# Variants of a minibinder against bacterial acyl carrier protein

Target, bacterial acyl carrier protein: MDKQQIFNDVVGIIKDYVKDESKLENVSMETSILDDLKVNSARLVDIIIQFEDTFDIEIDDDDADNIRSIGDAVNYIAGRVGADQGAE

Starting binder: MSMMMRRQVDSISAQGARLLEAIPATNPYWGEAFRLYFRIRRIIDLNPDISQDQLDDLKDNLRRLKEVYRKRQ

Here is the predicted structure of the unmutated complex.
């Protein structure tokens, strides 16, 4: 799966939890979900669970704790969908 | 699951969310609180029909989250 497509999907999921949509105008891999987008901690859990469903992966609690920026999410998901597909 | 059990599950979820939201993300106990709430949510979201064993697990995770909340000071 293409990292640009993963980025677009991640942002699309996060969008539903951001109160001020103007904060989404200049998002990047460095954008902090909590600090920059002002998403609260319980909503971050909702977002990560939505990642699991959207990308058909399981994210354990230790790995979920390391997802803070959009880039953290994109890189994690890219690694997981590549690993789950495996090398043939 | 019974109406009584569903009320308990909903209460545990709501309490967990409130406890996590009350801990600033800069607090050294935030990560532990986050992981405990995430575990509660995974149990609930993955199991539309919660068993008694799973309810007991939810109660234990909430108890631990309350302990973390007290330590956050």
């Amino acid at each position: 799966m293409d990292k640009q497509q993963i980025f677009n999907d991640v942002v699309g999921i996060i969008k539903d939890y951001v109160k001020d949509e103007s904060k989404l105008e200049n998002v990047s891999m460095e954008t902090s979900i909590l600090d920059d987008l002002k998403v609260n901690s319980a909503r971050l859990v909702d977002i990560i669970i939505q990642f699991e469903d959207t990308f058909d992966i399981e994210i354990d609690d230790d790995d979920a704790d390391n997802i803070r920026s959009i880039g953290d999410a994109v890189n994690y998901i890219a690694g997981r969908v590549g690993a789950d597909q495996g090398a043939e | 699951m019974s109406m009584m059990m569903r009320r308990q599950v909903d209460s545990i979820s709501a309490q967990g969310a409130r406890l996590l939201e009350a801990i600033p993300a800069t607090n050294p106990y935030w990560g532990e609180a986050f992981r405990l709430y995430f575990r509660i949510r995974r149990i609930i979201d993955l199991n539309p029909d919660i068993s008694q064993d799973q309810l007991d697990d939810l109660k234990d995770n909430l108890r631990r989250l309350k302990e973390v909340y007290r330590k956050r000071q």

All structures and binding changes come from computational modelling of the interface, and none is measured.

## Y37I/R39N/R42G

The Y37I/R39N/R42G mutant is predicted to have sharply reduced affinity. In the parent sequence, Y37 rests on target A42 and V45, R39 pairs with target D61, and R42 forms salt bridges with target E52 and E58 while hydrogen-bonding to the I59 backbone. The mutant cannot be placed reliably, plausibly because it gives up both aromatic packing and positive charge facing an acidic surface.

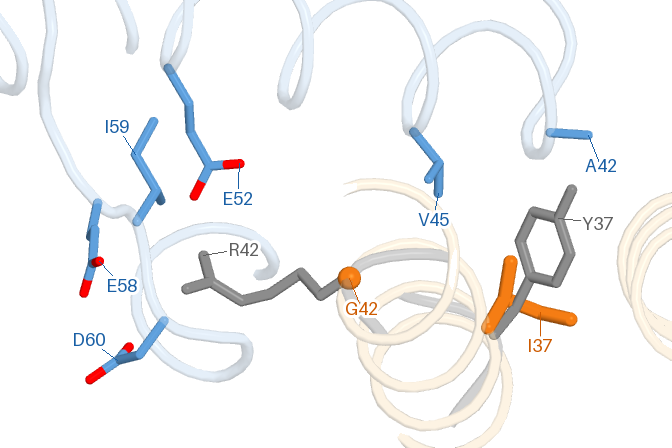
R42G and Y37I are overlaid on the parent pose near target A42, V45, E52, E58 and I59, with old side chains gray, new ones orange and target residues blue. These views use one predicted model apiece and draw its polar contacts as dashes; a bond that most other predictions lack is treated as absent in the text.

## E21I/W30T/R42M

E21I/W30T/R42M appears to impair modelled binding severely. Binder E21 originally touches target N40 and A42 and pairs with R43, while binder W30 lies against target L34, S41 and R68 and hydrogen-bonds to S41. No dependable pose emerges. Loss of the large ring or of the charges at 21 and 42 could each contribute.

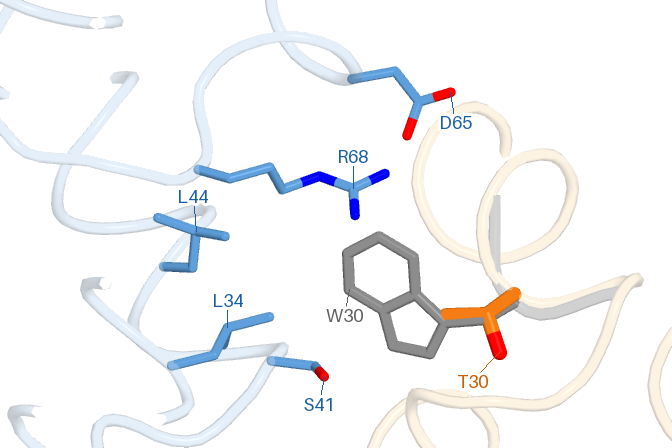
W30T is overlaid on the parent pose near target L34, S41 and R68.

## E21D/W30Y/R39K

Introducing E21D/W30Y/R39K greatly decreases predicted affinity. Each change preserves charge or aromatic character but alters the reach or shape of a side chain that meets target R43, S41 or D61, respectively. The bound arrangement is uncertain, and this mutant does not separate their effects.

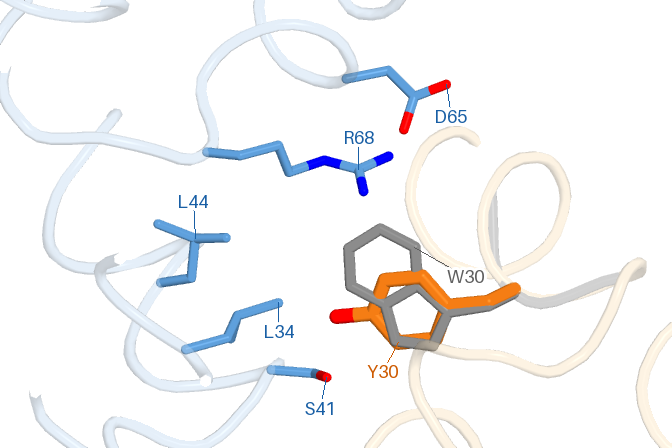
W30Y is superimposed on the parent pose beside target L34, S41 and R68.

## E21N

The binder bearing E21N is expected to engage the target far less tightly than the parent sequence does. Asparagine is shorter than glutamate and neutral, so it cannot keep the salt bridge to target R43. The model finds no convincing pose, suggesting that this parent sequence depends on the glutamate's contacts.

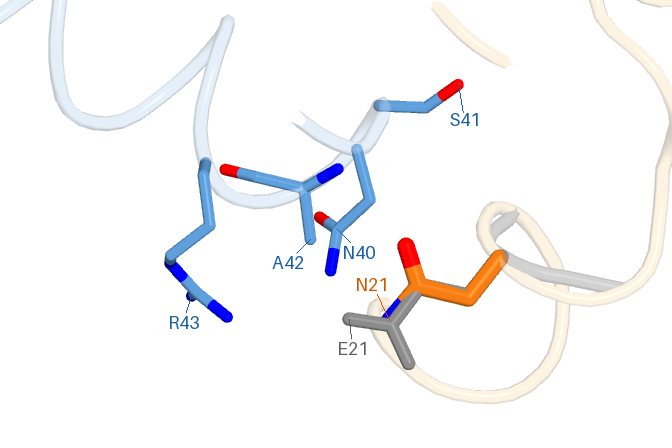
E21N is overlaid on the parent pose near target N40, S41, A42 and R43.

## W30H

W30H is a strongly affinity-reducing change in the model. Histidine can hydrogen-bond, but its small, polar ring probably covers target L34, S41 and R68 less well than tryptophan does. Its actual contacts remain unresolved.

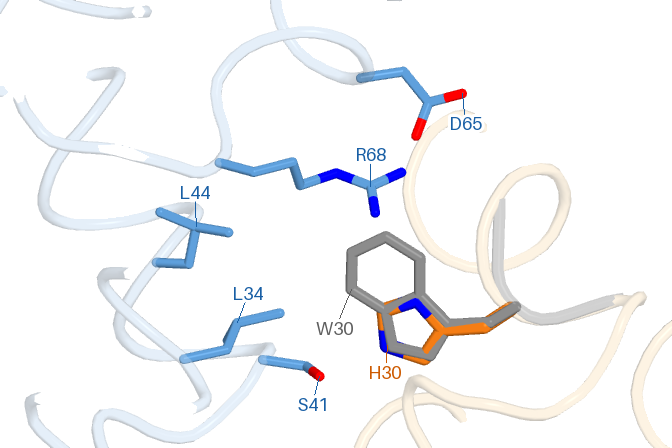
W30H is laid onto the parent pose beside target L34, S41 and R68.

## G31Y/Y37I/R42E

G31Y/Y37I/R42E appears to weaken predicted binding greatly. A bulky ring replaces binder G31, which only grazes target D65, and the ring over target A42 and V45 is removed. Glutamate at binder position 42 would also face target E52 and E58. Crowding, lost packing and repulsion are all plausible, with no reliable pose to distinguish them.

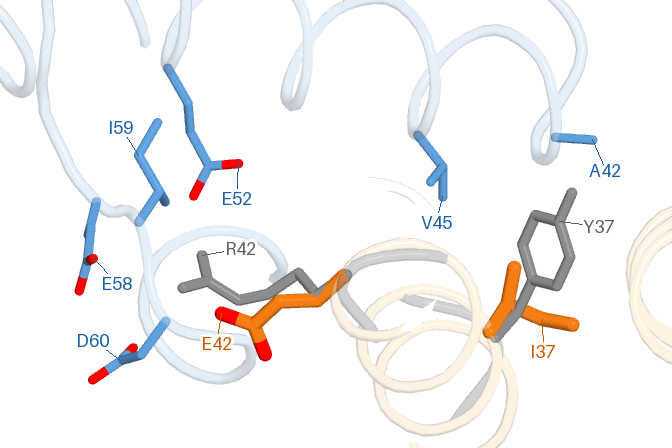
R42E and Y37I are overlaid on the parent pose near target A42, V45, E52 and E58.

## D45I

Introducing D45I greatly increases predicted affinity, and this mutant becomes the parent sequence. Position 45, on the binder's second helix, lies against target I49 before and after the change. Isoleucine offers that residue a nonpolar partner and probably avoids the cost of shielding a carboxylate from water. The gain comes even though binder R41 loses contact with target I49 and binder R42 loses its salt bridge to target E58.

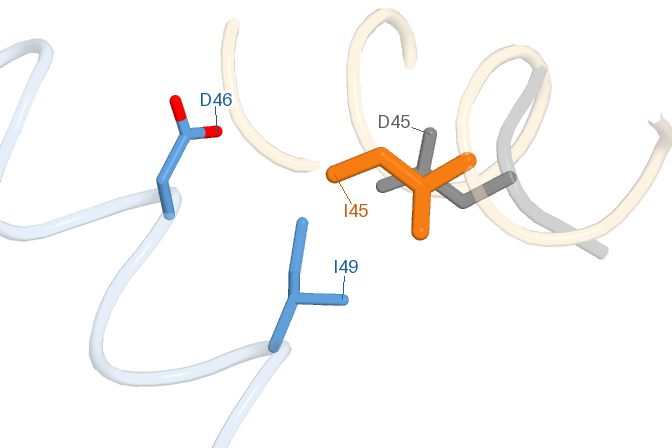
D45I is shown beside target D46 and I49.

## W30R/F34M/R35A

The binder bearing W30R/F34M/R35A is predicted to bind much less tightly than the parent sequence. Before the changes, W30 meets target S41 and R68, F34 nestles among target L44, V45, I48, A64 and D65, and R35 pairs with target D62 and D65. The mutant has no trustworthy pose. It removes aromatic rings and salt bridges together, and the new R30 might repel target R68.

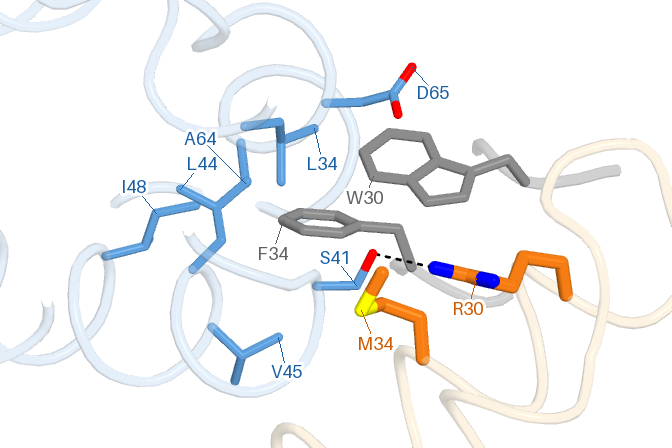
F34M and W30R are shown with target S41, L44, V45, I48, A64 and D65.

## E21F

E21F is computed to be a strongly affinity-reducing change. In the current parent sequence, E21 hydrogen-bonds to target N40 and contacts both N40 and A42. Phenylalanine retains only the packing against N40, suggesting that this site needs a polar partner. Binder R42 regains its salt bridge to target E58, evidently without compensating.

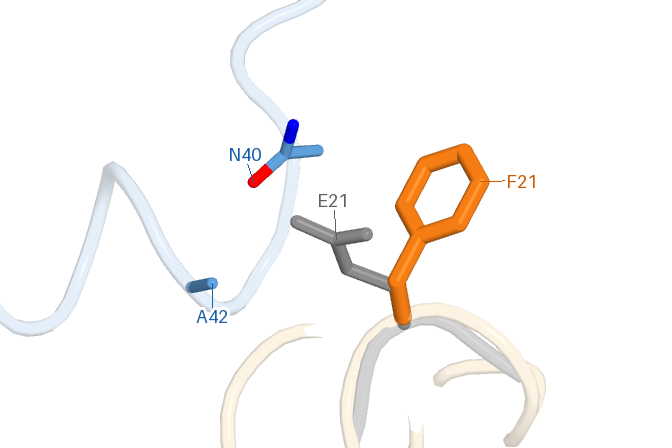
E21F is shown next to target N40 and A42.

## W30Y/R39K/D57E

W30Y/R39K/D57E appears to have little effect on modelled binding, and the parent sequence is retained. Binder Y30 still lies against target S41 and R68, though without the hydrogen bond, and binder K39 preserves the salt bridge to target D61. Binder position 57 makes no lasting contact, while binder R35 stops packing against target D65. This tolerance points toward E21D as the liability in E21D/W30Y/R39K, although the backgrounds differ.

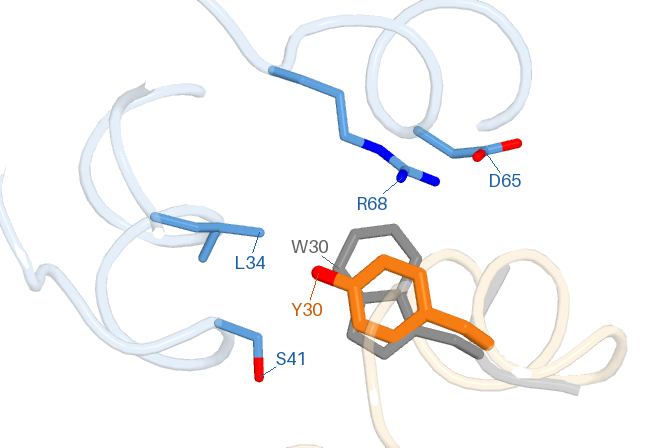
W30Y is shown with target L34, S41, D65 and R68.

## E21N/I45H/D53A

Introducing E21N/I45H/D53A increases predicted affinity, and all three changes enter the parent sequence. Binder N21 stays against target N40 and trades the hydrogen bond to that residue for bonds to the backbone of target S41 and A42. Binder H45 keeps the contact with target I49 and also reaches target D53, forming a hydrogen bond. The binder's own position 53 has no persistent contact, and its R35 no longer packs against target D62.

The new hydrogen bonds plausibly explain the gain, but no single change can be credited. E21N alone is strongly unfavorable in the starting binder, so its effect may depend on the residue at 45.

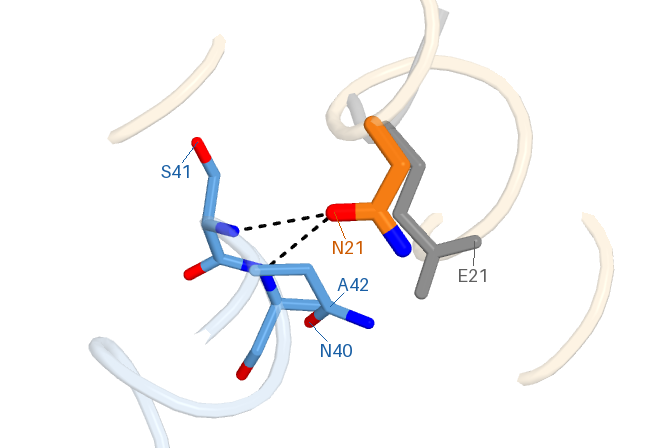
E21N is shown beside target N40, S41 and A42.

## R39K

The R39K mutant is expected to engage the target about as tightly as the parent sequence and is not carried forward. Arginine packs against target D61 and forms a salt bridge with it, whereas lysine here only brushes it. That pairing therefore seems dispensable in this background.

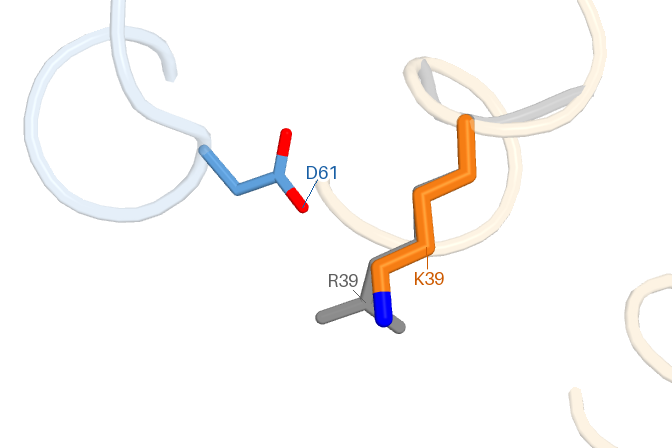
R39K is shown near target D61.

## N21D/F34I/R42A

The N21D/F34I/R42A mutant has sharply reduced affinity in the model. Aspartate puts a charge where binder N21 meets the target backbone, and isoleucine replaces the ring among target L44, V45 and I48. Alanine at binder position 42 cannot reach target E52 or the I59 backbone. Without a credible pose, the loss cannot be apportioned.

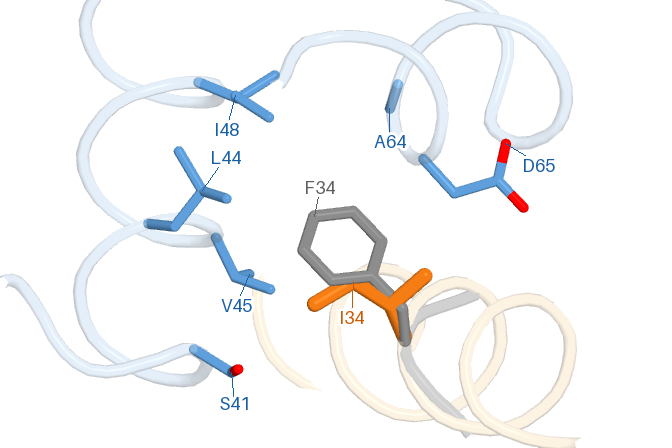
F34I is overlaid on the parent pose among target L44, V45, I48, A64 and D65.

## R42E

R42E appears to impair predicted binding severely. Arginine pairs with target E52 and donates a hydrogen bond to the backbone of target I59. Glutamate can do neither and probably repels the nearby acids. No well-defined complex results, and this single change supports a role for position 42 in the earlier combined losses.

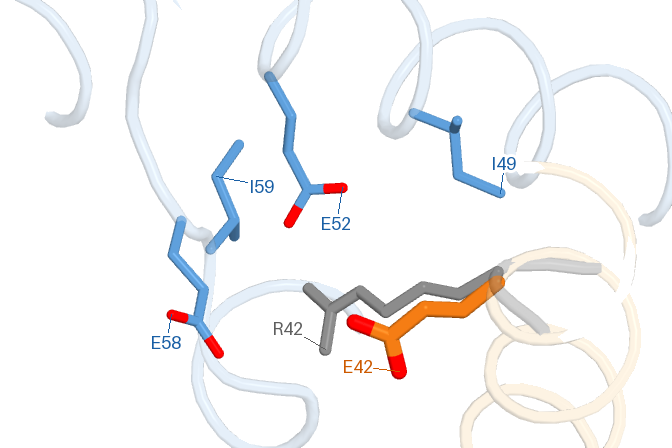
R42E is superimposed on the parent pose near target E52, E58 and I59.

## R41E

Introducing R41E greatly decreases computed affinity. Binder R41 lies along target V45 and forms a salt bridge with target D46. Reversing its charge likely turns attraction into repulsion, although the mutant's placement is too uncertain to show this directly.

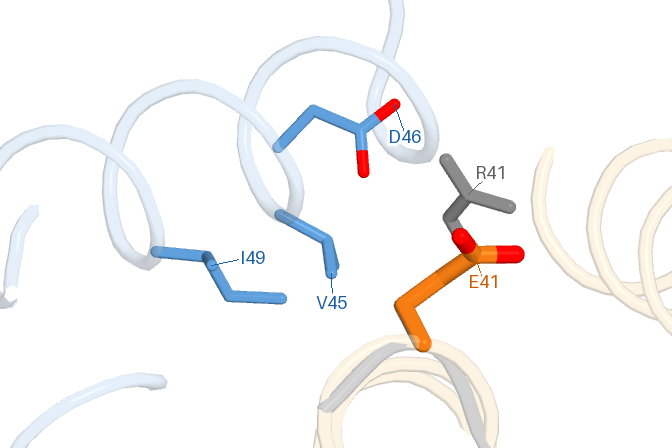
R41E is laid onto the parent pose beside target V45, D46 and I49.

## A17R/N21W/Y37V

The binder bearing A17R/N21W/Y37V is predicted to hold the target far less tightly than the parent sequence does. Binder R17 rests on target A42, which alanine scarcely reaches. However, binder W21 touches only target N40, losing the backbone hydrogen bonds, and binder V37 merely skims target V45 where tyrosine covers both A42 and V45. The added contact seems unable to offset these losses.

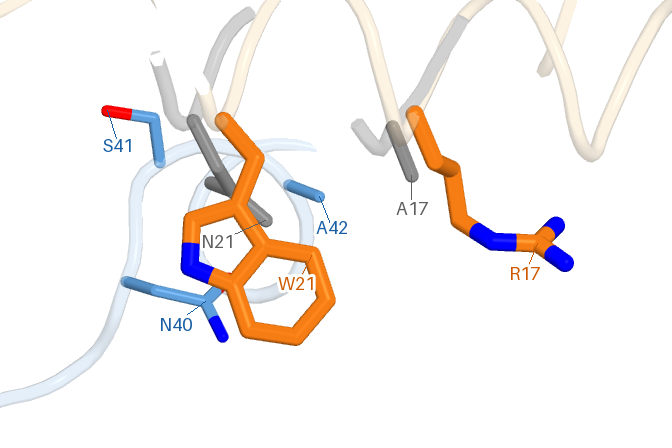
N21W and A17R are shown with target N40, S41 and A42.

## D57E

D57E is an essentially affinity-neutral change in the model and is not kept. The position lies on the binder's third helix, where neither acidic side chain makes sustained contact with the target.

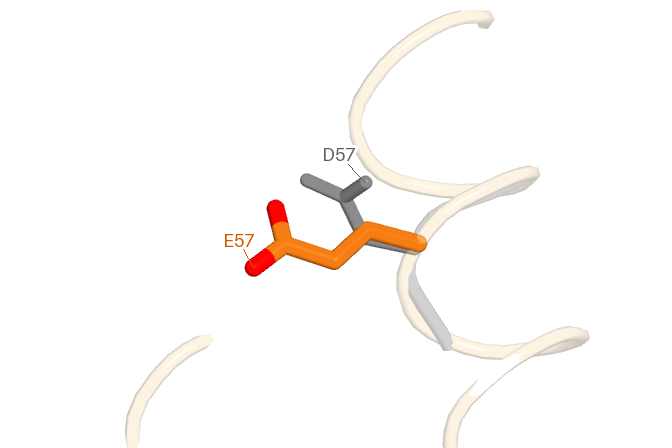
D57E is shown with no target residue close enough to draw.

## W30Y

W30Y appears to leave predicted binding about the same, so the parent sequence keeps tryptophan. Tyrosine reproduces the packing against target S41 and R68 and, here, the hydrogen bond to S41. Binder R35 also regains packing against target D62. Either large aromatic residue seems adequate in this background.

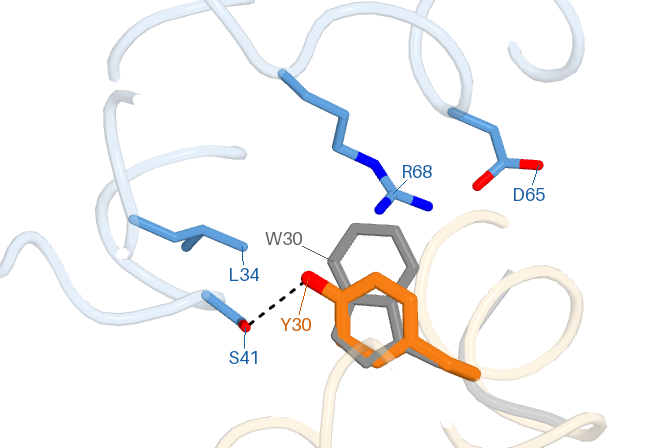
W30Y is shown beside target L34, S41, D65 and R68.

## M1Q/Q54L/R72S

Introducing M1Q/Q54L/R72S leaves predicted affinity essentially unchanged, and the changes are not retained. Binder position 1 is in a terminal loop, and 54 and 72 are on the third helix. None engages the target consistently before or after.

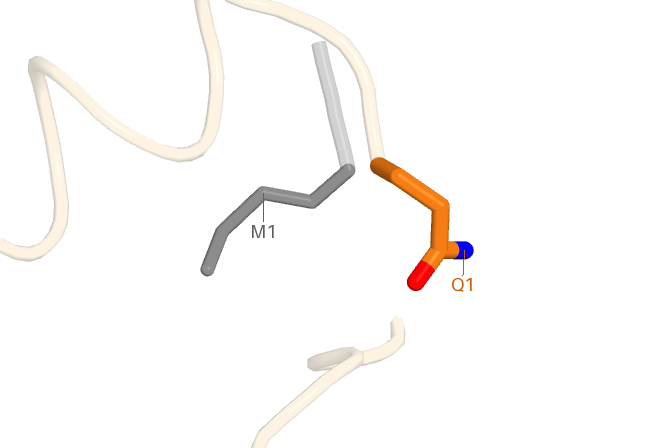
M1Q is shown with no target residue within drawing range.

## Final design and target preferences

The best design carries E21N/D45H/D53A relative to the start and is predicted to bind far more tightly, through a confidently modelled interface.

Final binder: MSMMMRRQVDSISAQGARLLNAIPATNPYWGEAFRLYFRIRRIIHLNPDISQAQLDDLKDNLRRLKEVYRKRQ

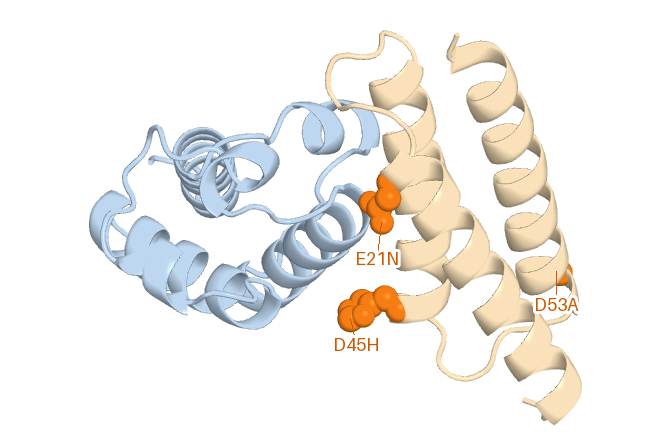
The final complex is shown with the target pale blue, the binder pale orange and side chains that differ from the start as orange spheres.

The predictions favor a binder helix with an aromatic center flanked by positive charge. Binder F34, Y37 and F38 cover the nonpolar patch around target V45 and I48, although none is tested alone. Binder R41 and R42 meet target D46 and E52, and an acid at either position is strongly disfavored. Binder R35 and R39 pair with the acids at target D61, D62 and D65, with lysine tolerated at 39.

At binder position 45, the predictions favor an uncharged side chain against target I49: isoleucine over aspartate is the clearest isolated gain, and histidine also reaches target D53. Binder position 30 suits tryptophan, or tyrosine in the later backgrounds, against target S41 and R68, whereas histidine fares poorly in the starting binder. Binder position 21 favors a hydrogen-bonding side chain near target N40 to A42 over a bulky aromatic one, with asparagine succeeding only alongside the other final changes. The changes tried at binder positions 1, 54, 57 and 72 make little predicted difference.